The target is a 3-hydroxyacyl-[acyl-carrier-protein] dehydratase from Verrucomicrobiota, an enzyme of bacterial fatty acid synthesis. Its binding site combines a largely hydrophobic patch, formed by helices and loops, with an adjoining β-strand whose backbone is available for pairing. All structures and binding effects described here are computed, and none has been measured.

Target sequence: MGEPGPARAAPVREATERVFSRDQIEKLLPQKPPFLFLDEAVVEARRVRASYLLRGAEDFFRGHFPGNPTTPAAIVFEALGQAGCLWLRAAGTKETPGEILFAASDGARFFRKTGPGDRLELEMLVTGTLGKVATFSGKVFVQGREVARVKRLTLITLERSPGTEEKS

Starting design, an 85-residue minibinder: GVIVDPDRVTPAEVAEAAALTPDERYRRFLEIAFRIDNRGPYELFAAPLERRDPQGREYVAIIMYAVFPDGSRLGFLHVFYFDRN

Predicted starting complex, target first:
């Protein structure tokens, strides 16, 4: 078996940015308020950028922590995953059946705390696709300062079993 | 949402996680997030978990876990998918 052919840049035929409002994001993502952490997004062929304003009224600030509202790091991580999910839904051009899951990560690191008034600026770069699997690298900024990153995050689209059971 | 030992996930824990409604998943996610943040800095990982229940049905679950600087871990089942049987 010969070596894989040399990588050759294909002509770019899909170029345009697609801008998504909050309402459009809600229609595309399986996550719904209050578990939706994207206010707007721009989807490109190999990247998604999104933002979310931390308002202070979110349920996750109650009790975390009294007198010192601080975003749980796992919420910031979830927001990155939601940005990746949006890329998968938008790049498919048609309704994608099934549930999108966080299948794996190489670990997310968190550098700075965030809280009410901060605008999370999320960036996910598509690093690979194969079938129903997509991989990304991601970063989160607030006012130009990096607050979190993930080296690799893998999302999988899984279909529910045939004859989708009604939940009892 | 179900807190687990990431090295030893039982069929009962998977069944409990499978039964959670979206609201229950969110509440459990927040409880876990508060717990791991309260312990200090950590790194988050995720991995698929493919297992067979006692009836022989295959399932896929996603286990997420925090790794703390002392090497300790706290795991939870976040989302999963069962075989159609």
């Amino acid at each position: 078996m010969g070596e894989p052919g040399p990588a050759r840049a294909a002509p770019v035929r899909e170029a345009t940015e697609r801008v998504f409002s909050r309402d459009q994001i809600e229609k595309l993502l399986p996550q719904k308020p209050p578990f939706l952490f994207l206010d707007e997004a721009v989807v490109e062929a190999r990247r998604v950028r999104a933002s979310y304003l931390l308002r202070g009224a979110e349920d996750f600030f109650r009790g975390h922590f009294p007198g010192n509202p601080t975003t749980p790091a796992a919420i910031v991580f979830e927001a990155l995953g939601q940005a990746g999910c949006l890329w998968l839904r938008a790049a498919g051009t048609k309704e994608t059946p099934g549930e999108i899951l966080f299948a794996a990560s190489d670990g997310a690191r968190f550098f700075r705390k965030t809280g009410p008034g901060d605008r999370l600026e999320l960036e996910m770069l598509v690093t690979g696709t194969l079938g129903k699997v997509a991989t990304f690298s991601g970063k989160v900024f607030v006012q130009g300062r990096e607050v979190a990153r993930v080296k690799r995050l893998t999302l999988i689209t899984l279909e529910r079993s045939p004859g989708t059971e009604e939940k009892s | 949402g179900v807190i687990v030992d990431p090295d030893r996930v039982t069929p009962a824990e998977v069944a409990e996680a499978a039964a959670l409604t979206p609201d229950e998943r969110y509440r459990r996610f927040l409880e876990i997030a508060f717990r791991i943040d309260n312990r200090g800095p950590y790194e988050l990982f995720a991995a698929p978990l493919e297992r067979r229940d006692p009836q022989g049905r295959e399932y896929v679950a996603i286990i997420m876990y925090a790794v703390f600087p002392d090497g300790s871990r706290l795991g939870f089942l976040h989302v999963f998918y069962f075989d159609r049987n």

In the starting model, the binder's second helix lays Y26, F29, L30 and F34 across the patch, and its D37 hydrogen bonds to target H64 and the backbone of target A73. The binder's second strand pairs with the target strand, with binder L44 opposite target A108 and binder A46 opposite target S105. Each variant is made from the parent sequence, meaning the best design up to that point, and is compared with it. All substitutions are in the binder.

With D37H and Y42M together, predicted binding is weaker. In the parent, binder D37 makes its hydrogen bonds while resting against target H64 and P72, and binder Y42, in a loop, lies on target A73. The variant cannot be placed reliably on the target, so its contacts are unknown. Histidine may be a poor replacement for a compact carboxylate that accepts hydrogen bonds, but the effects of the two substitutions cannot be separated. Neither is kept.

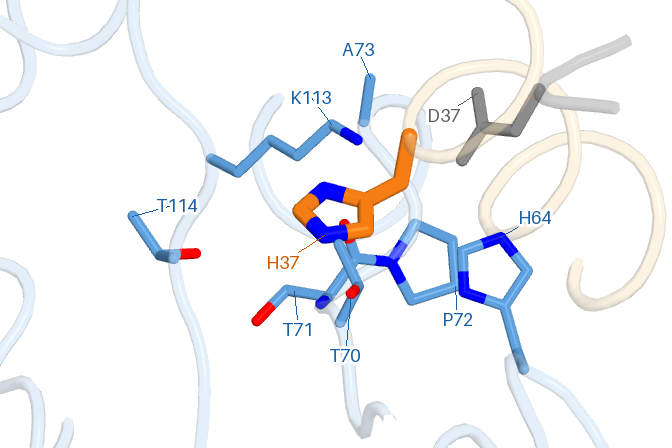
D37H overlaid on the parent's pose near target H64, P72 and A73, with the old side chain in gray, the new one in orange and target residues in blue. Here and below, any dashes link polar atoms that lie close in one sampled model; the text follows the consensus of the predictions, so the two can differ.

A47K, in the second strand, is predicted to stabilize the complex and enters the parent sequence. Alanine and lysine alike only graze target A103 and A104, and binder I62 loses its contact with target A103. These contacts do not explain the gain.

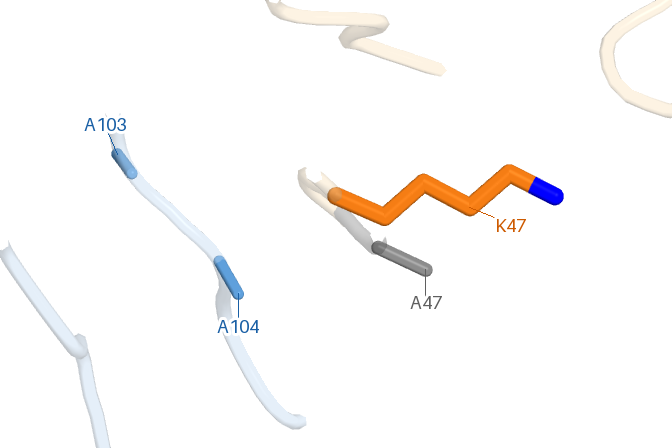
A47K beside target A103 and A104.

Pairing Y26R with V60N makes the modelled interaction weaker, and the parent sequence stands. Binder Y26 had rested on target P34, F35 and D59, while binder V60, in the third strand, met target F102. No dependable arrangement emerges for the variant. Both substitutions put strongly polar groups where an aromatic or aliphatic side chain covered mostly nonpolar surface, so either or both could be responsible.

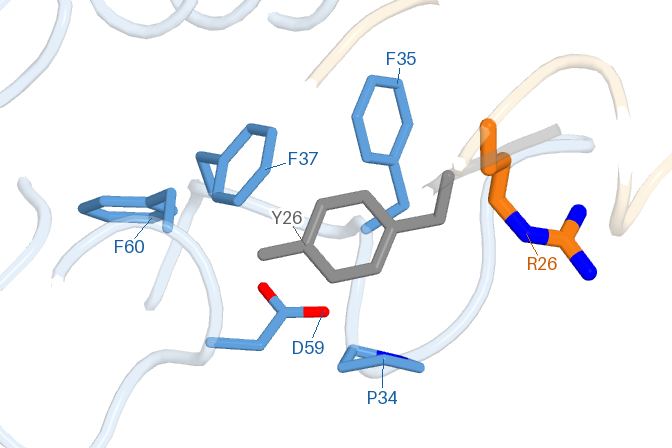
Y26R with target P34, F35, F37, D59 and F60.

On introducing N38F into the second helix, computed binding goes down sharply. The parent's asparagine sits against target F65, whereas the variant has no well-defined bound position. Two phenylalanines can stack favorably, but only if there is room, and a likely reading is that the ring is too large here. The substitution is dropped.

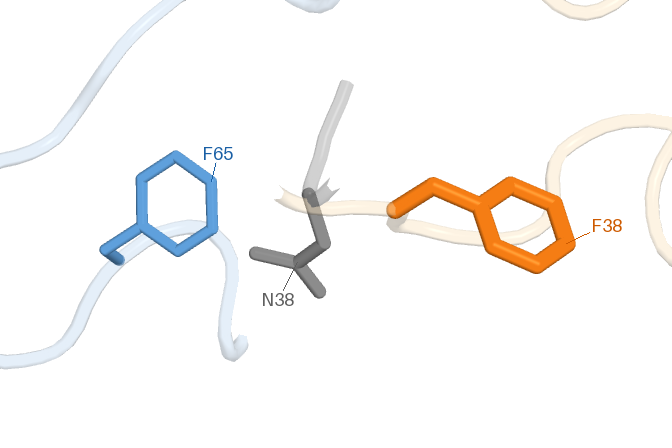
N38F superimposed on the parent's pose, next to target F65.

A46V is predicted to destabilize the complex and is not carried forward. Binder A46 lies within the paired strand, hydrogen bonding through its backbone to target S105 and fitting against target F77 and A104. The valine model is too uncertain to read for contacts. Strand pairing holds the backbones at a fixed distance, so a branched side chain probably cannot fit without disturbing that pairing.

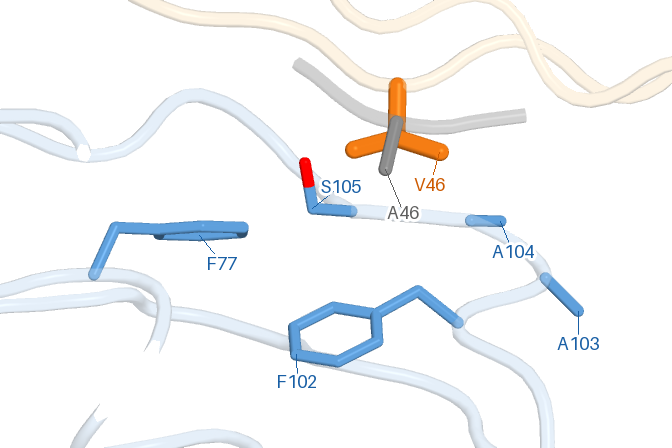
A46V among target F77, F102, A103, A104 and S105.

With Y42H, predicted binding is much stronger, and the variant becomes the parent sequence. The tyrosine had pressed against target A73 and F110; the histidine only brushes those residues and target A108. Meanwhile binder L44 gains contact with target A73. The smaller loop residue may let the neighboring strand settle more closely, which would show how a side chain can touch the target and still hinder the overall fit.

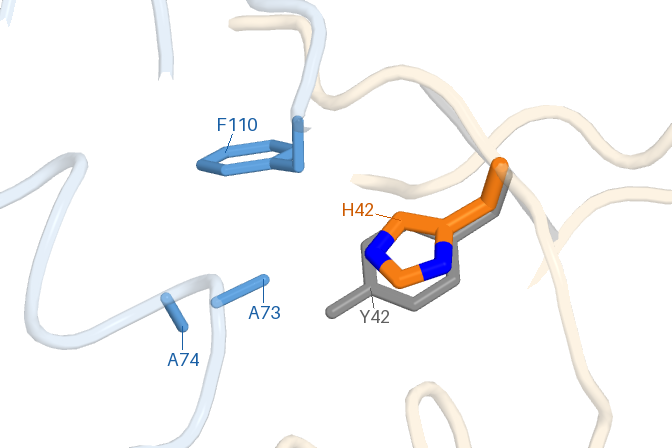
Y42H near target A73, A74 and F110.

F29A makes the modelled interaction much weaker, so phenylalanine stays. From the second helix, binder F29 reaches target F35, A74 and I75, and without the ring the binder finds no convincing placement. A methyl group cannot span the same space, and the size of the loss suggests that F29 is a hydrophobic anchor.

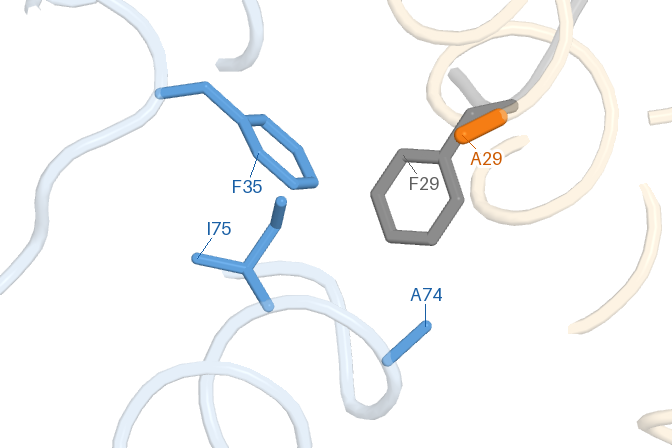
F29A facing target F35, A74 and I75.

Computed binding goes up with N38A, which joins the parent sequence. Alanine keeps the contact that asparagine made with target F65. Binder D37 now also reaches target F65, and binder A46 gains contact with target F102. Taken with N38F, this suggests a close approach that suits a small side chain. Alanine's preference for helices may contribute as well.

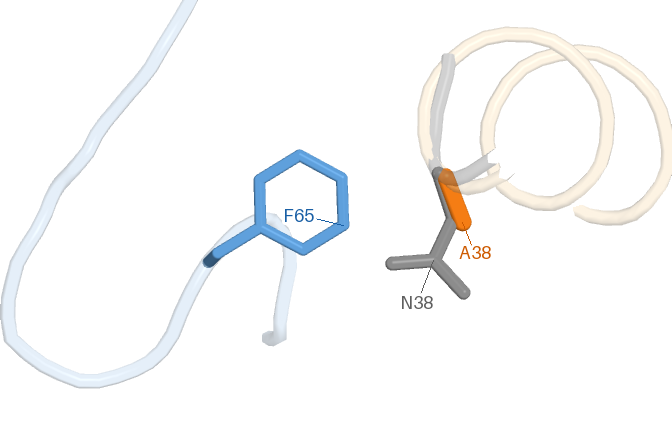
N38A beside target F65.

The combination of P48A and I62V is predicted to stabilize the complex, and both substitutions are retained. Binder P48 had only skimmed target A103 and A104, whereas A48 lies against target A103 and forms a backbone hydrogen bond with it. Proline lacks an amide hydrogen, so replacing it plausibly lets the strand pairing extend. In the third strand, binder position 62 shifts its contact from target A103 to L101.

The surroundings adjust too. Binder A46 trades contact with target A104 for target F77 and a hydrogen bond to target S105, binder M64 reaches target A74, and binder F80 leaves target L158. The longer pairing is an appealing explanation, although neither substitution is tested alone.

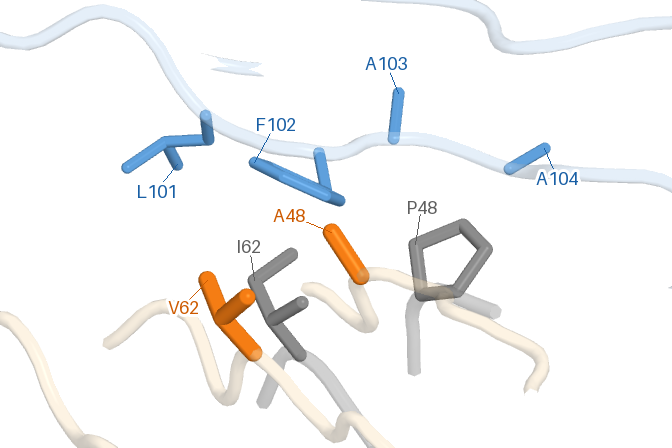
P48A and I62V along target L101, F102, A103 and A104.

F80V, in the fourth strand, leaves predicted binding about the same, and the parent sequence is unchanged. Phenylalanine contacts target E99 and L101, while valine contacts target L158 instead. One contact may offset the other, and the aromatic ring appears dispensable.

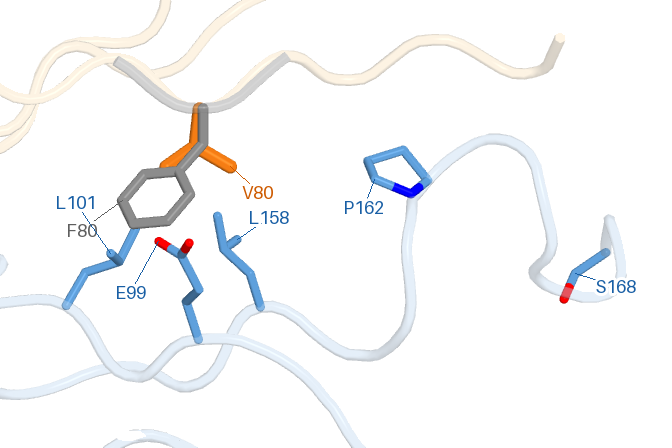
F80V with target E99, L101 and L158.

With P22R, computed binding holds roughly steady, and the substitution is not adopted. The proline, in the binder's second helix, hardly reaches target S168, while arginine forms a salt bridge with target E166. Both partners lie in the polar C-terminal end of the target sequence. An ion pair there is probably exposed and mobile, and may add little over the interactions each charge already has with water.

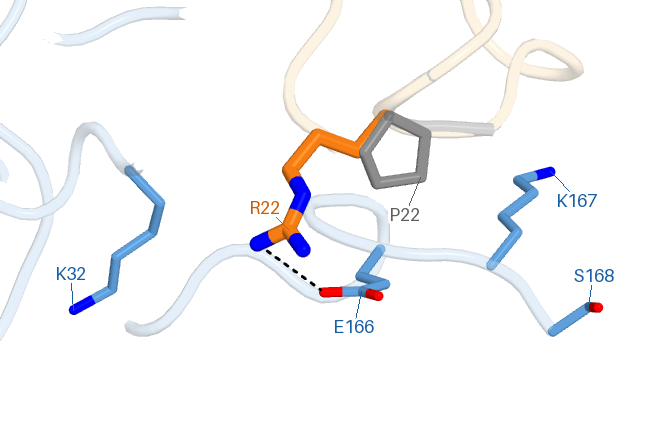
P22R near target K32, E166, K167 and S168.

When A33M and A48I are combined, predicted binding is far weaker, and both are discarded. In the parent, binder A33 in the second helix lightly touches target P72 and A74, and binder A48 pairs with target A103. The variant gives no trustworthy model of the complex. Both substitutions add bulk close to the target, making crowding a reasonable guess, but this variant cannot show which position is at fault.

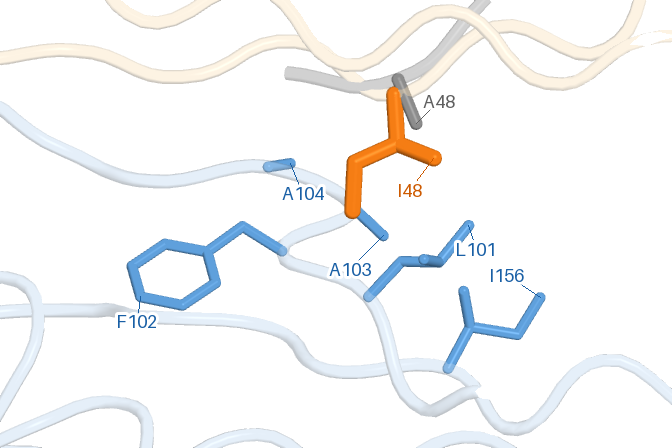
A48I laid onto the parent's pose, with target L101, F102, A103, A104 and I156.

The modelled interaction gets weaker with F34R, so the parent sequence keeps its phenylalanine. That ring contacts target F60, H64 and P72. Arginine stays against target H64 and adds a hydrogen bond to the backbone of target R62, but gives up the other two partners. The new polar contact apparently does not repay the lost nonpolar packing.

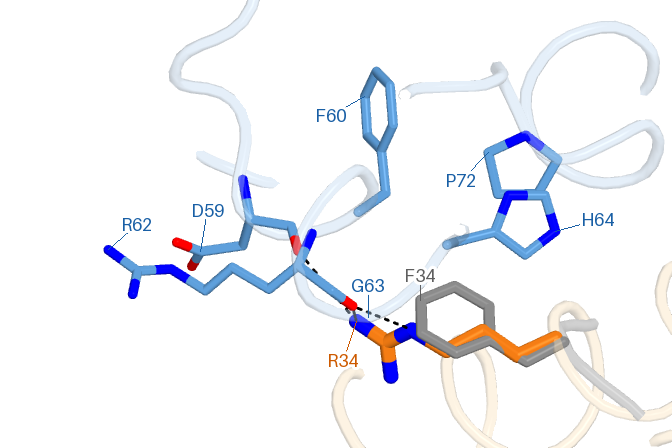
F34R among target F60, R62, H64 and P72.

With I32F and F80V together, computed binding goes up, and both pass into the parent sequence. Binder position 32, in the second helix, has no persistent target contact with either side chain. Binder V80 here keeps the contacts of F80 with target E99 and L101, and binder V60 gains contact with target L158. Since F80V alone is neutral in the same parent, the gain points to I32F, either by itself or in combination with the valine. It may act through the binder's internal packing, though the interface contacts do not establish this.

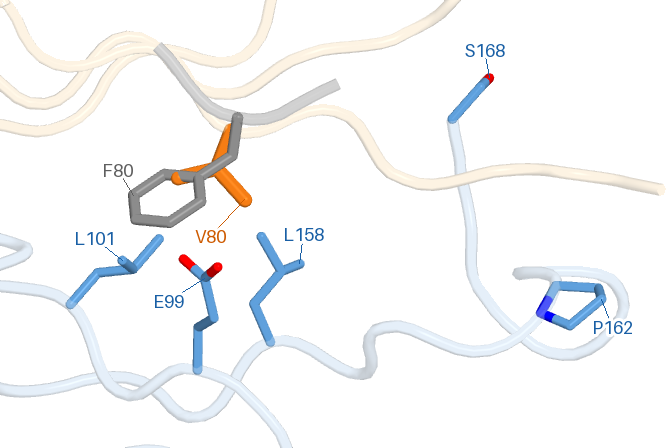
F80V, from the variant that also carries I32F, with target E99, L101 and L158.

A33V is predicted to destabilize the complex greatly and is set aside. Alanine sits just within reach of target H64, P72 and A74. Valine makes firmer contact with target P72, but binder F34 loses its own contact with that proline. Binder D37 also loses its hydrogen bond to the backbone of target A73, and binder M64 separates from target A74. The added bulk seems to wedge the surfaces apart, a reading also consistent with the earlier variant containing A33M.

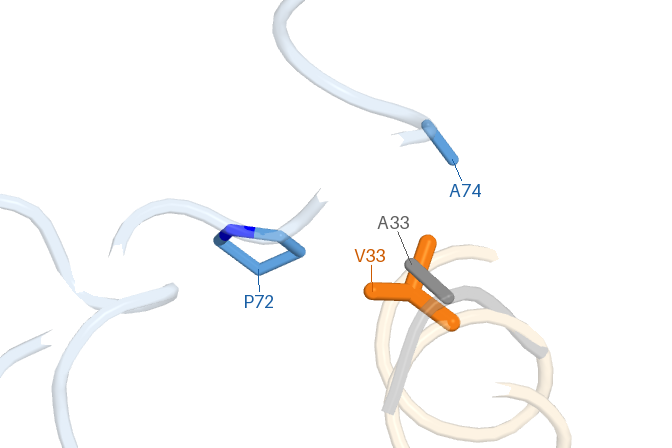
A33V next to target P72 and A74.

A48L makes no appreciable difference to the modelled interaction, and alanine remains in the parent sequence. Leucine preserves the packing and backbone hydrogen bond with target A103 and also reaches target L101, but binder V60 loses contact with that same residue. This looks like an even exchange, and suggests that the backbone bond matters more here than a small side chain.

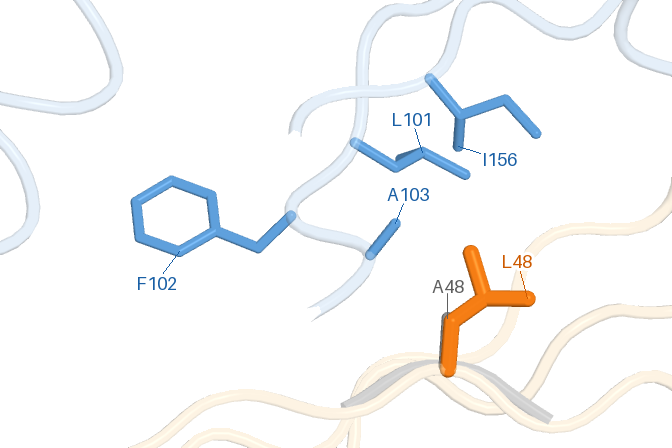
A48L with target L101, F102, A103 and I156.

After H78N, in the fourth strand, predicted binding is essentially unchanged, and the substitution is left out. Histidine has only a glancing contact with target E99, and asparagine has no consistent partner, as would be expected of a position at the margin of the interface.

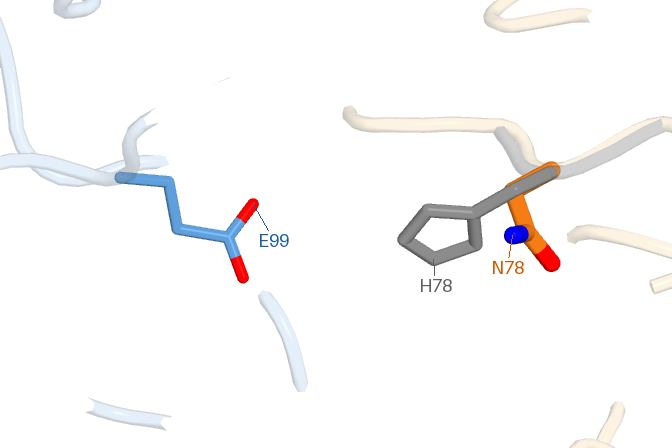
H78N near target E99.

The best design overall carries I32F, N38A, Y42H, A47K, P48A, I62V and F80V. Its predicted binding is much stronger than that of the starting design, and its interface is modelled with confidence.

Final sequence: GVIVDPDRVTPAEVAEAAALTPDERYRRFLEFAFRIDARGPHELFAKALERRDPQGREYVAVIMYAVFPDGSRLGFLHVVYFDRN

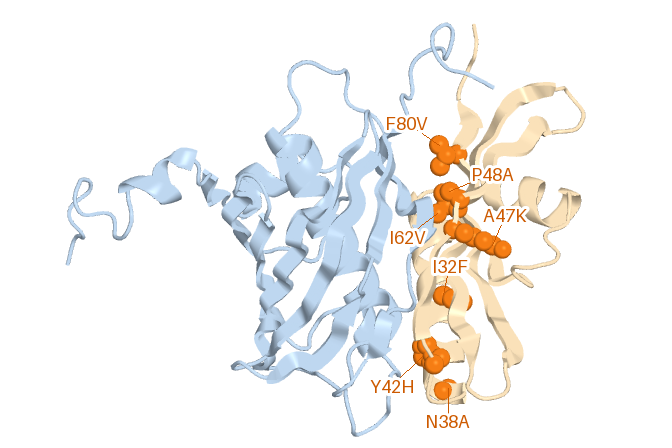
The final complex, with the target in pale blue, the binder in pale orange and the side chains that differ from the starting design as orange spheres.

For this target, the predictions favor a binder that covers the hydrophobic patch with a helix and pairs a strand alongside it. The helix needs large nonpolar side chains where it has to reach: binder F29 against target F35, A74 and I75, and binder F34 against target F60, H64 and P72. Binder Y26 and L30 extend that surface and D37 supplies hydrogen bonds, although none of these is tested alone. Where the helix approaches closely, at binder positions 33 and 38, alanine is favored.

Along the strand, the favored arrangement pairs the backbones of binder L44, A46 and A48 with target A108, S105 and A103, with alanine at position 46 and a residue that can donate a backbone hydrogen bond, such as alanine or leucine, at 48. Histidine is preferred to tyrosine at binder position 42, and binder K47 and F32 are worth retaining even though contacts do not explain their value. In the final model, binder E43 forms a salt bridge with target R109, binder L44 and M64 cover target A74 and F77, and binder V60, V62, V80 and F82 gather around target L101 and L158.

The predictions argue against adding bulk at binder positions 33, 38 and 46, and against trading the rings at 29 and 34 for a small or charged side chain. They show no clear benefit from a salt bridge to the target's tail, and they disfavor a new contact that comes at the cost of the packing and hydrogen bonds around it.